Client: My target is the double-stranded RNA-binding domain (DRBM) of ribonuclease 3 from Blochmanniella pennsylvanica, and the site spans parts of its helices, its strands and a loop.

The target sequence is: DPKTRLQEYMQRRRLPLPVYWINQIIGEAHNQIFTINCQVSELTQPIIGCGSSRRRAEQNAAAKVLEALEH

My starting binder is a 122-residue nanobody: ELQLVESGGGLVQAGGSLTVSCAASGFTIGDYHMGWSRQAPGKERELVAGILYSGLAIYADTVKGRFTISRDNAKNTLYLQMNSLKPEDTAMYYCARLVLDNTGTVVIGDYWGQGTQVTVSG

A model of the two together, with the target as the first chain:
């Protein structure tokens, strides 16, 4: 789970937890696409993830942040 | 006794500017995450802007570049400066404490204010 991995990454390094907040919700109630910002202290800009639910979009954003941090 | 009192709303022409304020009592706003939400008729309440206790400001995409959240700890007051207003910004604006859950997700906490109406005409 990318959110859990990112949280553990930050805690291991004694850094503040990531911050997630909604960017946009697009579409109708049964066919929505969520975009979510994820900001960590090591990056100057939030990374945006997307998904069919808020949780999935947060997981996608966290995975992208982890990719950025691991390289 | 915790209170949040919003003010400064009104009628403004599209393209105009307006500042809404939120006076807090019973707690120090600088020790908490604070924010503004809004609700238009027939729509769900949405987070507009937040300022975390660390000073990090966050914005919904629909207001980025046009709105600025700030606080004045000496006056215990939260502000939202709204520029380049559009008819779709018409809503009741609410001040609230924000909460980060145990994973860092920002959610709107309990409402304490009555809201201040902002109406943007055409």
């Amino acid at each position: 789970d990318p959110k859990t991995r990112l949280q553990e990454y930050m805690q291991r390094r004694r850094l503040p937890l990531p911050v997630y907040w909604i960017n946009q919700i697009i579409g109708e109630a049964h066919n929505q696409i969520f975009t979510i910002n994820c900001q960590v202290s090591e990056l100057t800009q939030p990374i945006i993830g997307c998904g069919s639910s808020r949780r999935r979009a947060e997981q996608n954003a966290a995975a992208k942040v982890l990719e950025a941090l691991e390289h | 006794e915790l209170q949040l009192v919003e003010s400064g709303g009104g009628l403004v022409q599209a393209g105009g500017s307006l500042t809404v304020s939120c006076a807090a009592s019973g707690f120090t706003i600088g020790d908490y995450h604070m924010g503004w939400s809004r609700q238009a008729p027939g729509k769900e309440r949405e987070l507009v802007a937040g300022i975390l206790y660390s000073g990090l400001a966050i914005y919904a995409d629909t207001v980025k570049g046009r709105f600025t959240i700030s606080r004045d700890n000496a006056k215990n007051t939260l502000y939202l400066q709204m520029n380049s207003l559009k008819p779709e910004d018409t809503a009741m604006y609410y001040c609230a404490r924000l909460v980060l859950d145990n994973t860092g997700t920002v959610v709107i906490g309990d409402y304490w204010g009555q809201g201040t109406q902002v109406t943007v005409s055409g």

Consultant: Every structure and binding effect I describe is a prediction, with no measurement behind it. Numbering runs sequentially along each chain, without an antibody scheme. Each step is compared with the baseline, the best design so far.

Client: Is it true that L100Q, in the binder's CDR3 loop, would leave binding unaffected?

Consultant: No, predicted binding rises, and this becomes the baseline. The starting design has no reliable placement on the target, whereas Q100 hydrogen-bonds to the backbone of target P18. Its amide probably supplies an anchor that leucine cannot.

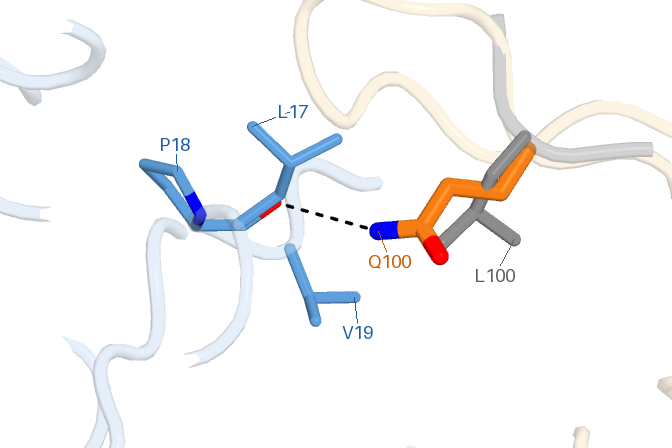
L100Q beside target L17, P18 and V19, with the old side chain gray, the new one orange and target residues blue. These views use one predicted model apiece and draw its polar contacts as dashes; a bond that most other predictions lack is treated as absent in the text.

Client: How does T105S, also in CDR3, alter the interaction?

Consultant: The predicted interaction is greatly enhanced, so S105 is carried forward. T105 hydrogen-bonds to target K3 and E58, while S105 pairs with target R54 and E58. Shedding the methyl group may let the hydroxyl settle better between these helix residues.

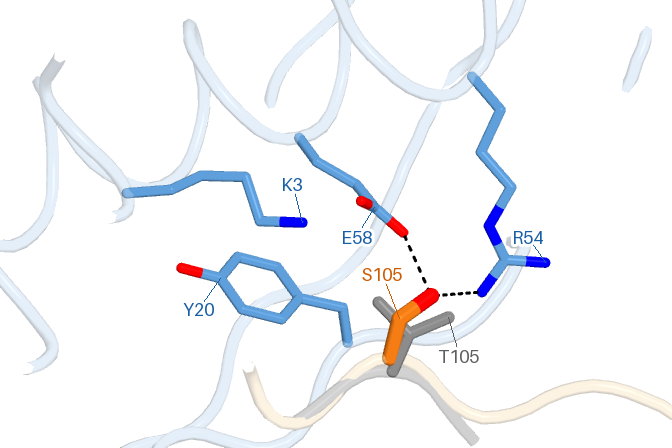
T105S with target K3, Y20, R54 and E58.

Client: Does Q100N together with G104S favour binding or disfavour it?

Consultant: It strongly disfavours predicted binding. In the baseline, Q100 reaches target P18 and G104 bonds backbone to backbone with target Y20, but this variant has no dependable fit. Asparagine may be too short, or serine may crowd the loop; this step cannot separate them.

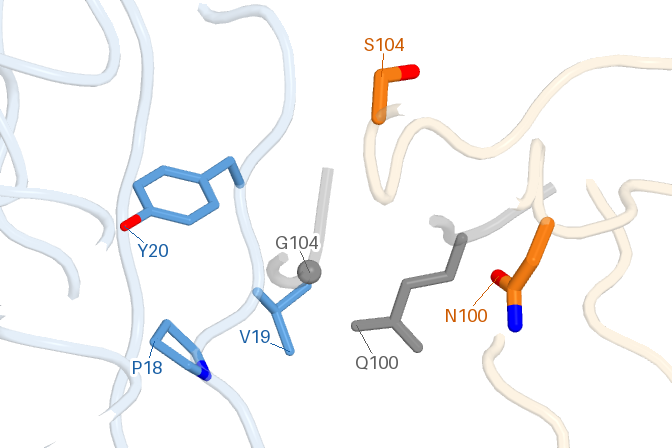
Q100N and G104S laid onto the earlier pose, with target P18, V19 and Y20.

Client: Would V106M in CDR3 leave binding unaffected?

Consultant: No, expected binding drops. Methionine keeps valine's backbone bonds to target Y20 and R54 and adds packing against V19 and Y20. However, binder L56 loses contact with target V19, and binder S105 loses its bond to R54, suggesting that the longer side chain disturbs its neighbours.

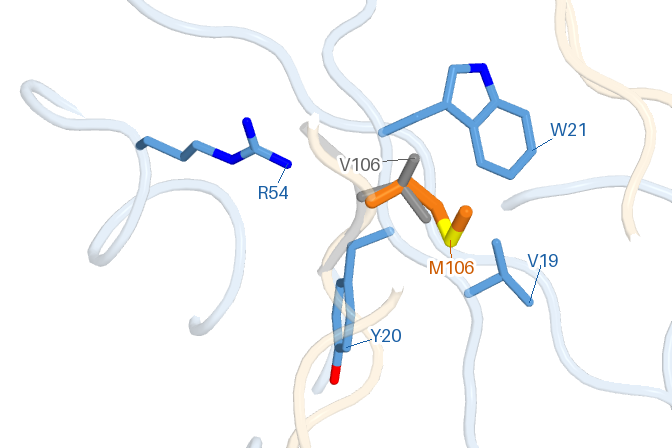
V106M with target V19, Y20, W21 and R54.

Client: Tell me how V106D alters the interaction.

Consultant: The modelled interaction is greatly diminished. Valine's backbone bonds to target Y20 and R54 give way to an uncertain placement. A plausible cause is the cost of pulling a carboxylate out of water beside the target's hydrophobic V19.

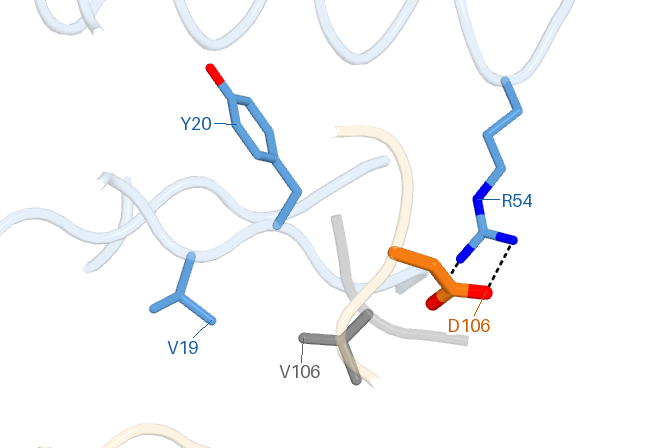
V106D with target V19, Y20 and R54.

Client: Does Q100L favour binding or disfavour it, now that S105 is present?

Consultant: It heavily disfavours computed binding, so Q100 stays. Leucine's side chain cannot make glutamine's hydrogen bond to target P18, and no convincing complex forms. Apparently S105 cannot make up for the missing amide.

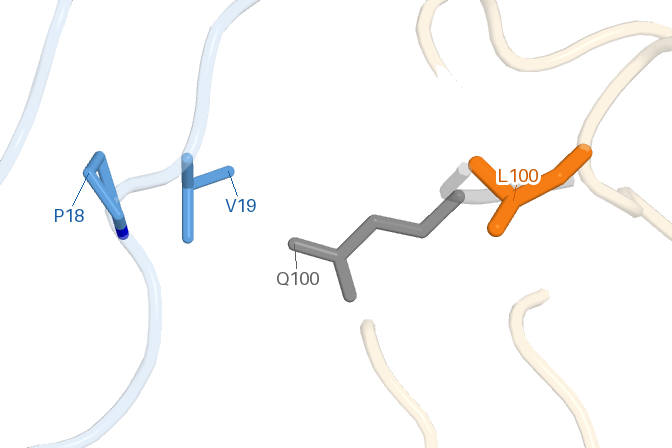
Q100L laid onto the earlier pose, with target P18 and V19.

Client: Is it true that L52R in CDR2, combined with Q100Y, would leave binding unaffected?

Consultant: No, predicted binding drops sharply. L52 rests against target V19 and Q100 bonds to target P18, while the variant cannot be placed reliably. Charge at a hydrophobic contact could be responsible, as could a bulky ring replacing the amide.

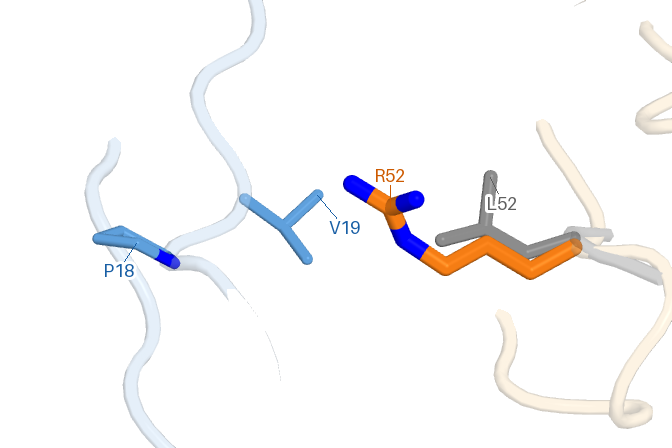
L52R laid onto the earlier pose, with target P18 and V19.

Client: How do the CDR3 replacements T103N and V106I alter the interaction?

Consultant: The predicted interaction is diminished. T103 hydrogen-bonds to target K3, whereas N103 only grazes K3, Q7, P18 and Y20. I106 keeps the backbone bonds and adds packing on target V19, but binder L56, N102 and S105 lose their respective contacts with target V19, Q7 and R54. Either replacement could be the cause.

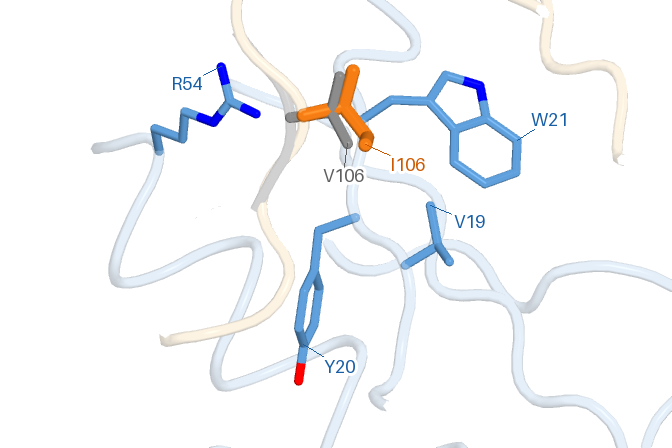
V106I with target V19, Y20, W21 and R54.

Client: Does S105E favour binding or disfavour it?

Consultant: It strongly disfavours expected binding. Serine links target R54 and E58, but with glutamate the binder has no settled position. Although R54 might attract it, glutamate is probably too long here and repelled by the target's E58.

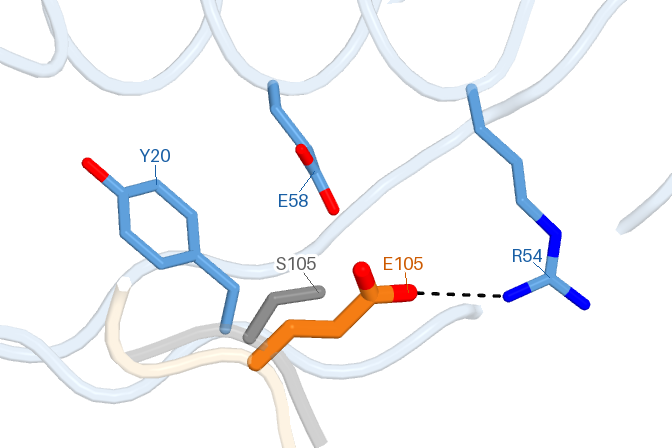
S105E with target Y20, R54 and E58.

Client: Would binding be unaffected by G104P?

Consultant: No, computed binding falls steeply. Glycine pairs with the backbone of target Y20, and the proline variant has no trustworthy fit. Proline lacks a backbone NH and restricts the loop's shape, either of which could spoil that pairing.

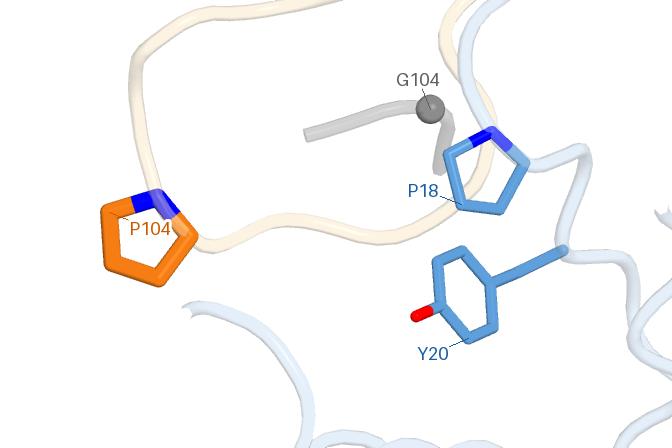
G104P laid onto the earlier pose, with target P18 and Y20.

Client: State how S105K alters the interaction.

Consultant: The modelled interaction is greatly diminished. Serine's bonds to target R54 and E58 are replaced by no clear arrangement. Since both charges fare badly at this position, size seems to matter more than the sign of the charge.

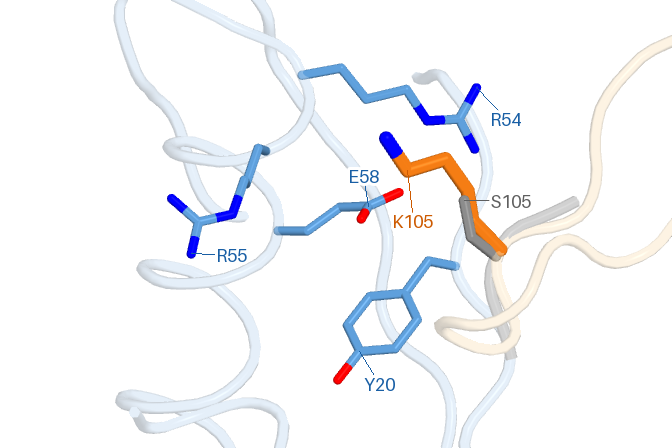
S105K laid onto the earlier pose, with target Y20, R54, R55 and E58.

Client: Does N102E in CDR3 favour binding or disfavour it?

Consultant: Neither, it seems: predicted binding is about the same, and the baseline keeps N102. Both residues hydrogen-bond to target Q7 through their backbone, which probably explains why the side chain can change.

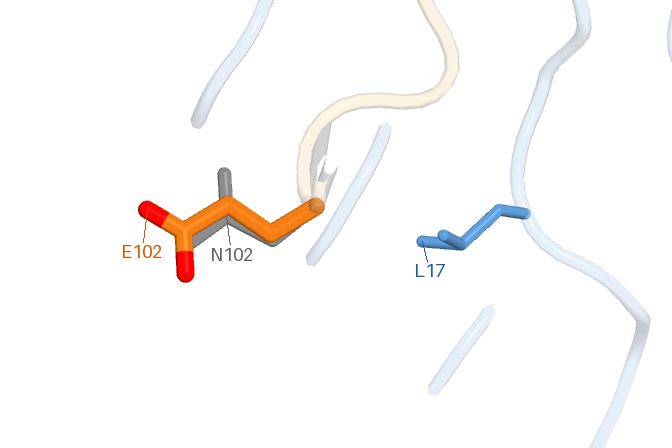
N102E with target L17.

Client: Is it true that I58E, in the binder's CDR2, would leave binding unaffected?

Consultant: No, expected binding drops a long way. I58 lies against target W21, and with glutamate there the binder's position becomes uncertain. The broad tryptophan ring likely needs a nonpolar partner.

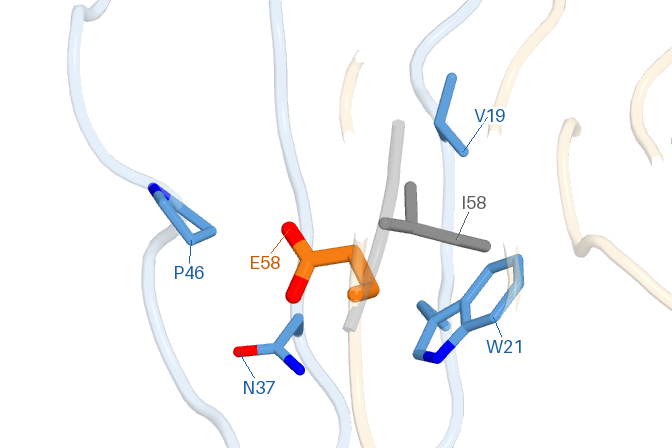
I58E with target V19, W21, N37 and P46.

Client: How do Y59F in CDR2 and V107S in CDR3 alter the interaction?

Consultant: The predicted interaction is enhanced, and both join the baseline. Binder position 59 keeps its backbone bond to target W21, while 107 only brushes target R54 before and after. These contacts do not explain the gain, and neither replacement can be credited alone.

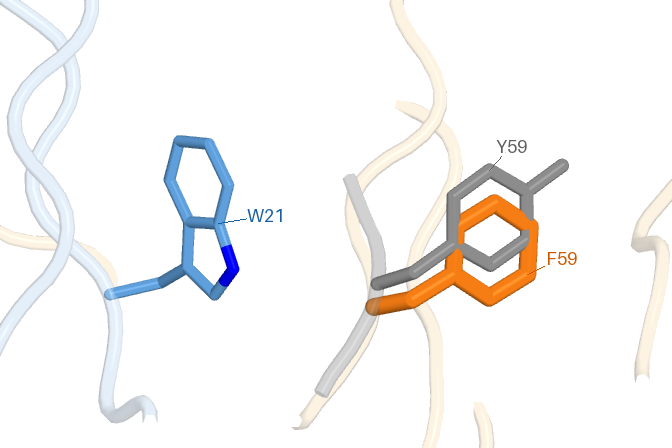
Y59F with target W21.

Client: Does V106L favour binding or disfavour it?

Consultant: Neither, by the predictions, so V106 stays. Leucine retains the backbone bonds to target Y20 and R54 and adds packing against V19. As with methionine, binder L56 loses target V19 and binder S105 loses R54, but here S105 gains a bond to target K3. That may compensate, though the baseline also differs from the one methionine faced.

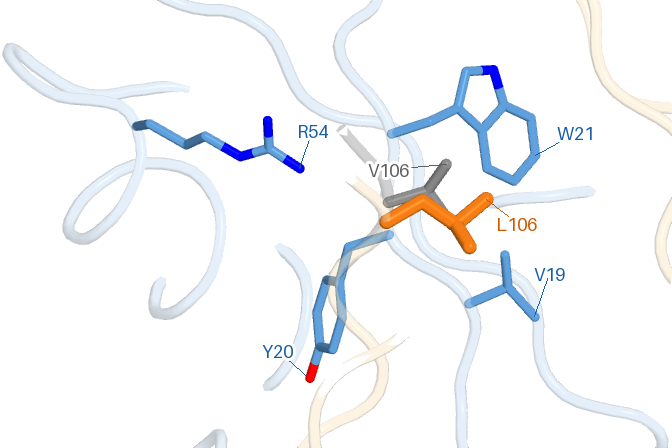
V106L with target V19, Y20, W21 and R54.

Client: Would G104I leave binding unaffected?

Consultant: No, modelled binding drops sharply. Where glycine pairs with the backbone of target Y20, isoleucine leaves no credible placement. Its branched side chain probably crowds the loop or prevents a bend that glycine allows.

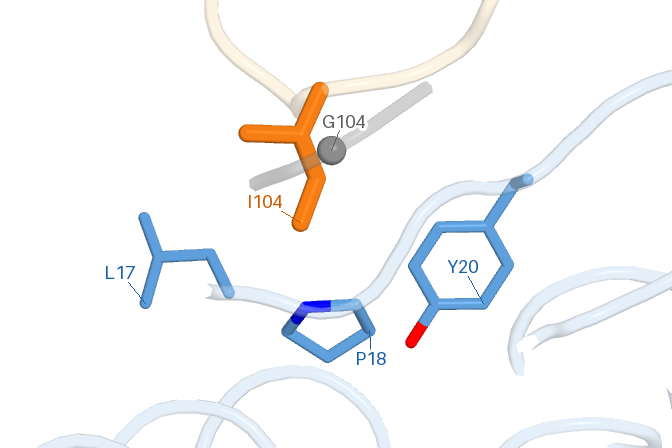
G104I laid onto the earlier pose, with target L17, P18 and Y20.

Client: Which design comes out best overall?

Consultant: The one carrying Y59F, L100Q, T105S and V107S. It is predicted to bind far better than the start, with a confidently modelled interface.

Its sequence is: ELQLVESGGGLVQAGGSLTVSCAASGFTIGDYHMGWSRQAPGKERELVAGILYSGLAIFADTVKGRFTISRDNAKNTLYLQMNSLKPEDTAMYYCARLVQDNTGSVSIGDYWGQGTQVTVSG

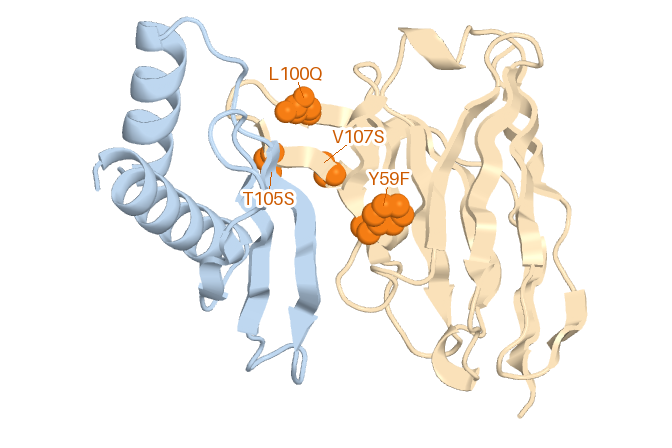
The final complex, with the target pale blue, the binder pale orange and side chains that differ from the start as orange spheres.

Client: What does this target want from a binder?

Consultant: The predictions favour a closely fitted, hydrogen-bonding CDR3. That means glutamine at 100 to reach the backbone of target P18, glycine at 104 to pair with target Y20, and a small serine at 105 between target R54 and E58. Binder T103 bonds to target K3, though its contribution is not isolated. Positions 102 and 106 bond through their backbones: 102 accepts asparagine or glutamate, and 106 does best with valine or leucine.

In CDR2 they favour hydrophobic side chains, with L52 and L56 against target V19 and I58 against target W21. F59 and the CDR3 residue S107 are supported only as a pair. In the framework, binder D61 hydrogen-bonds to target N23 and Q24, but no step tests it.

The predictions argue against replacing Q100 or G104, placing long charged side chains at 105, or putting acidic ones at binder positions 58 or 106. Extra packing at 106 brings no predicted gain either, so weigh any new contact against those its neighbours lose.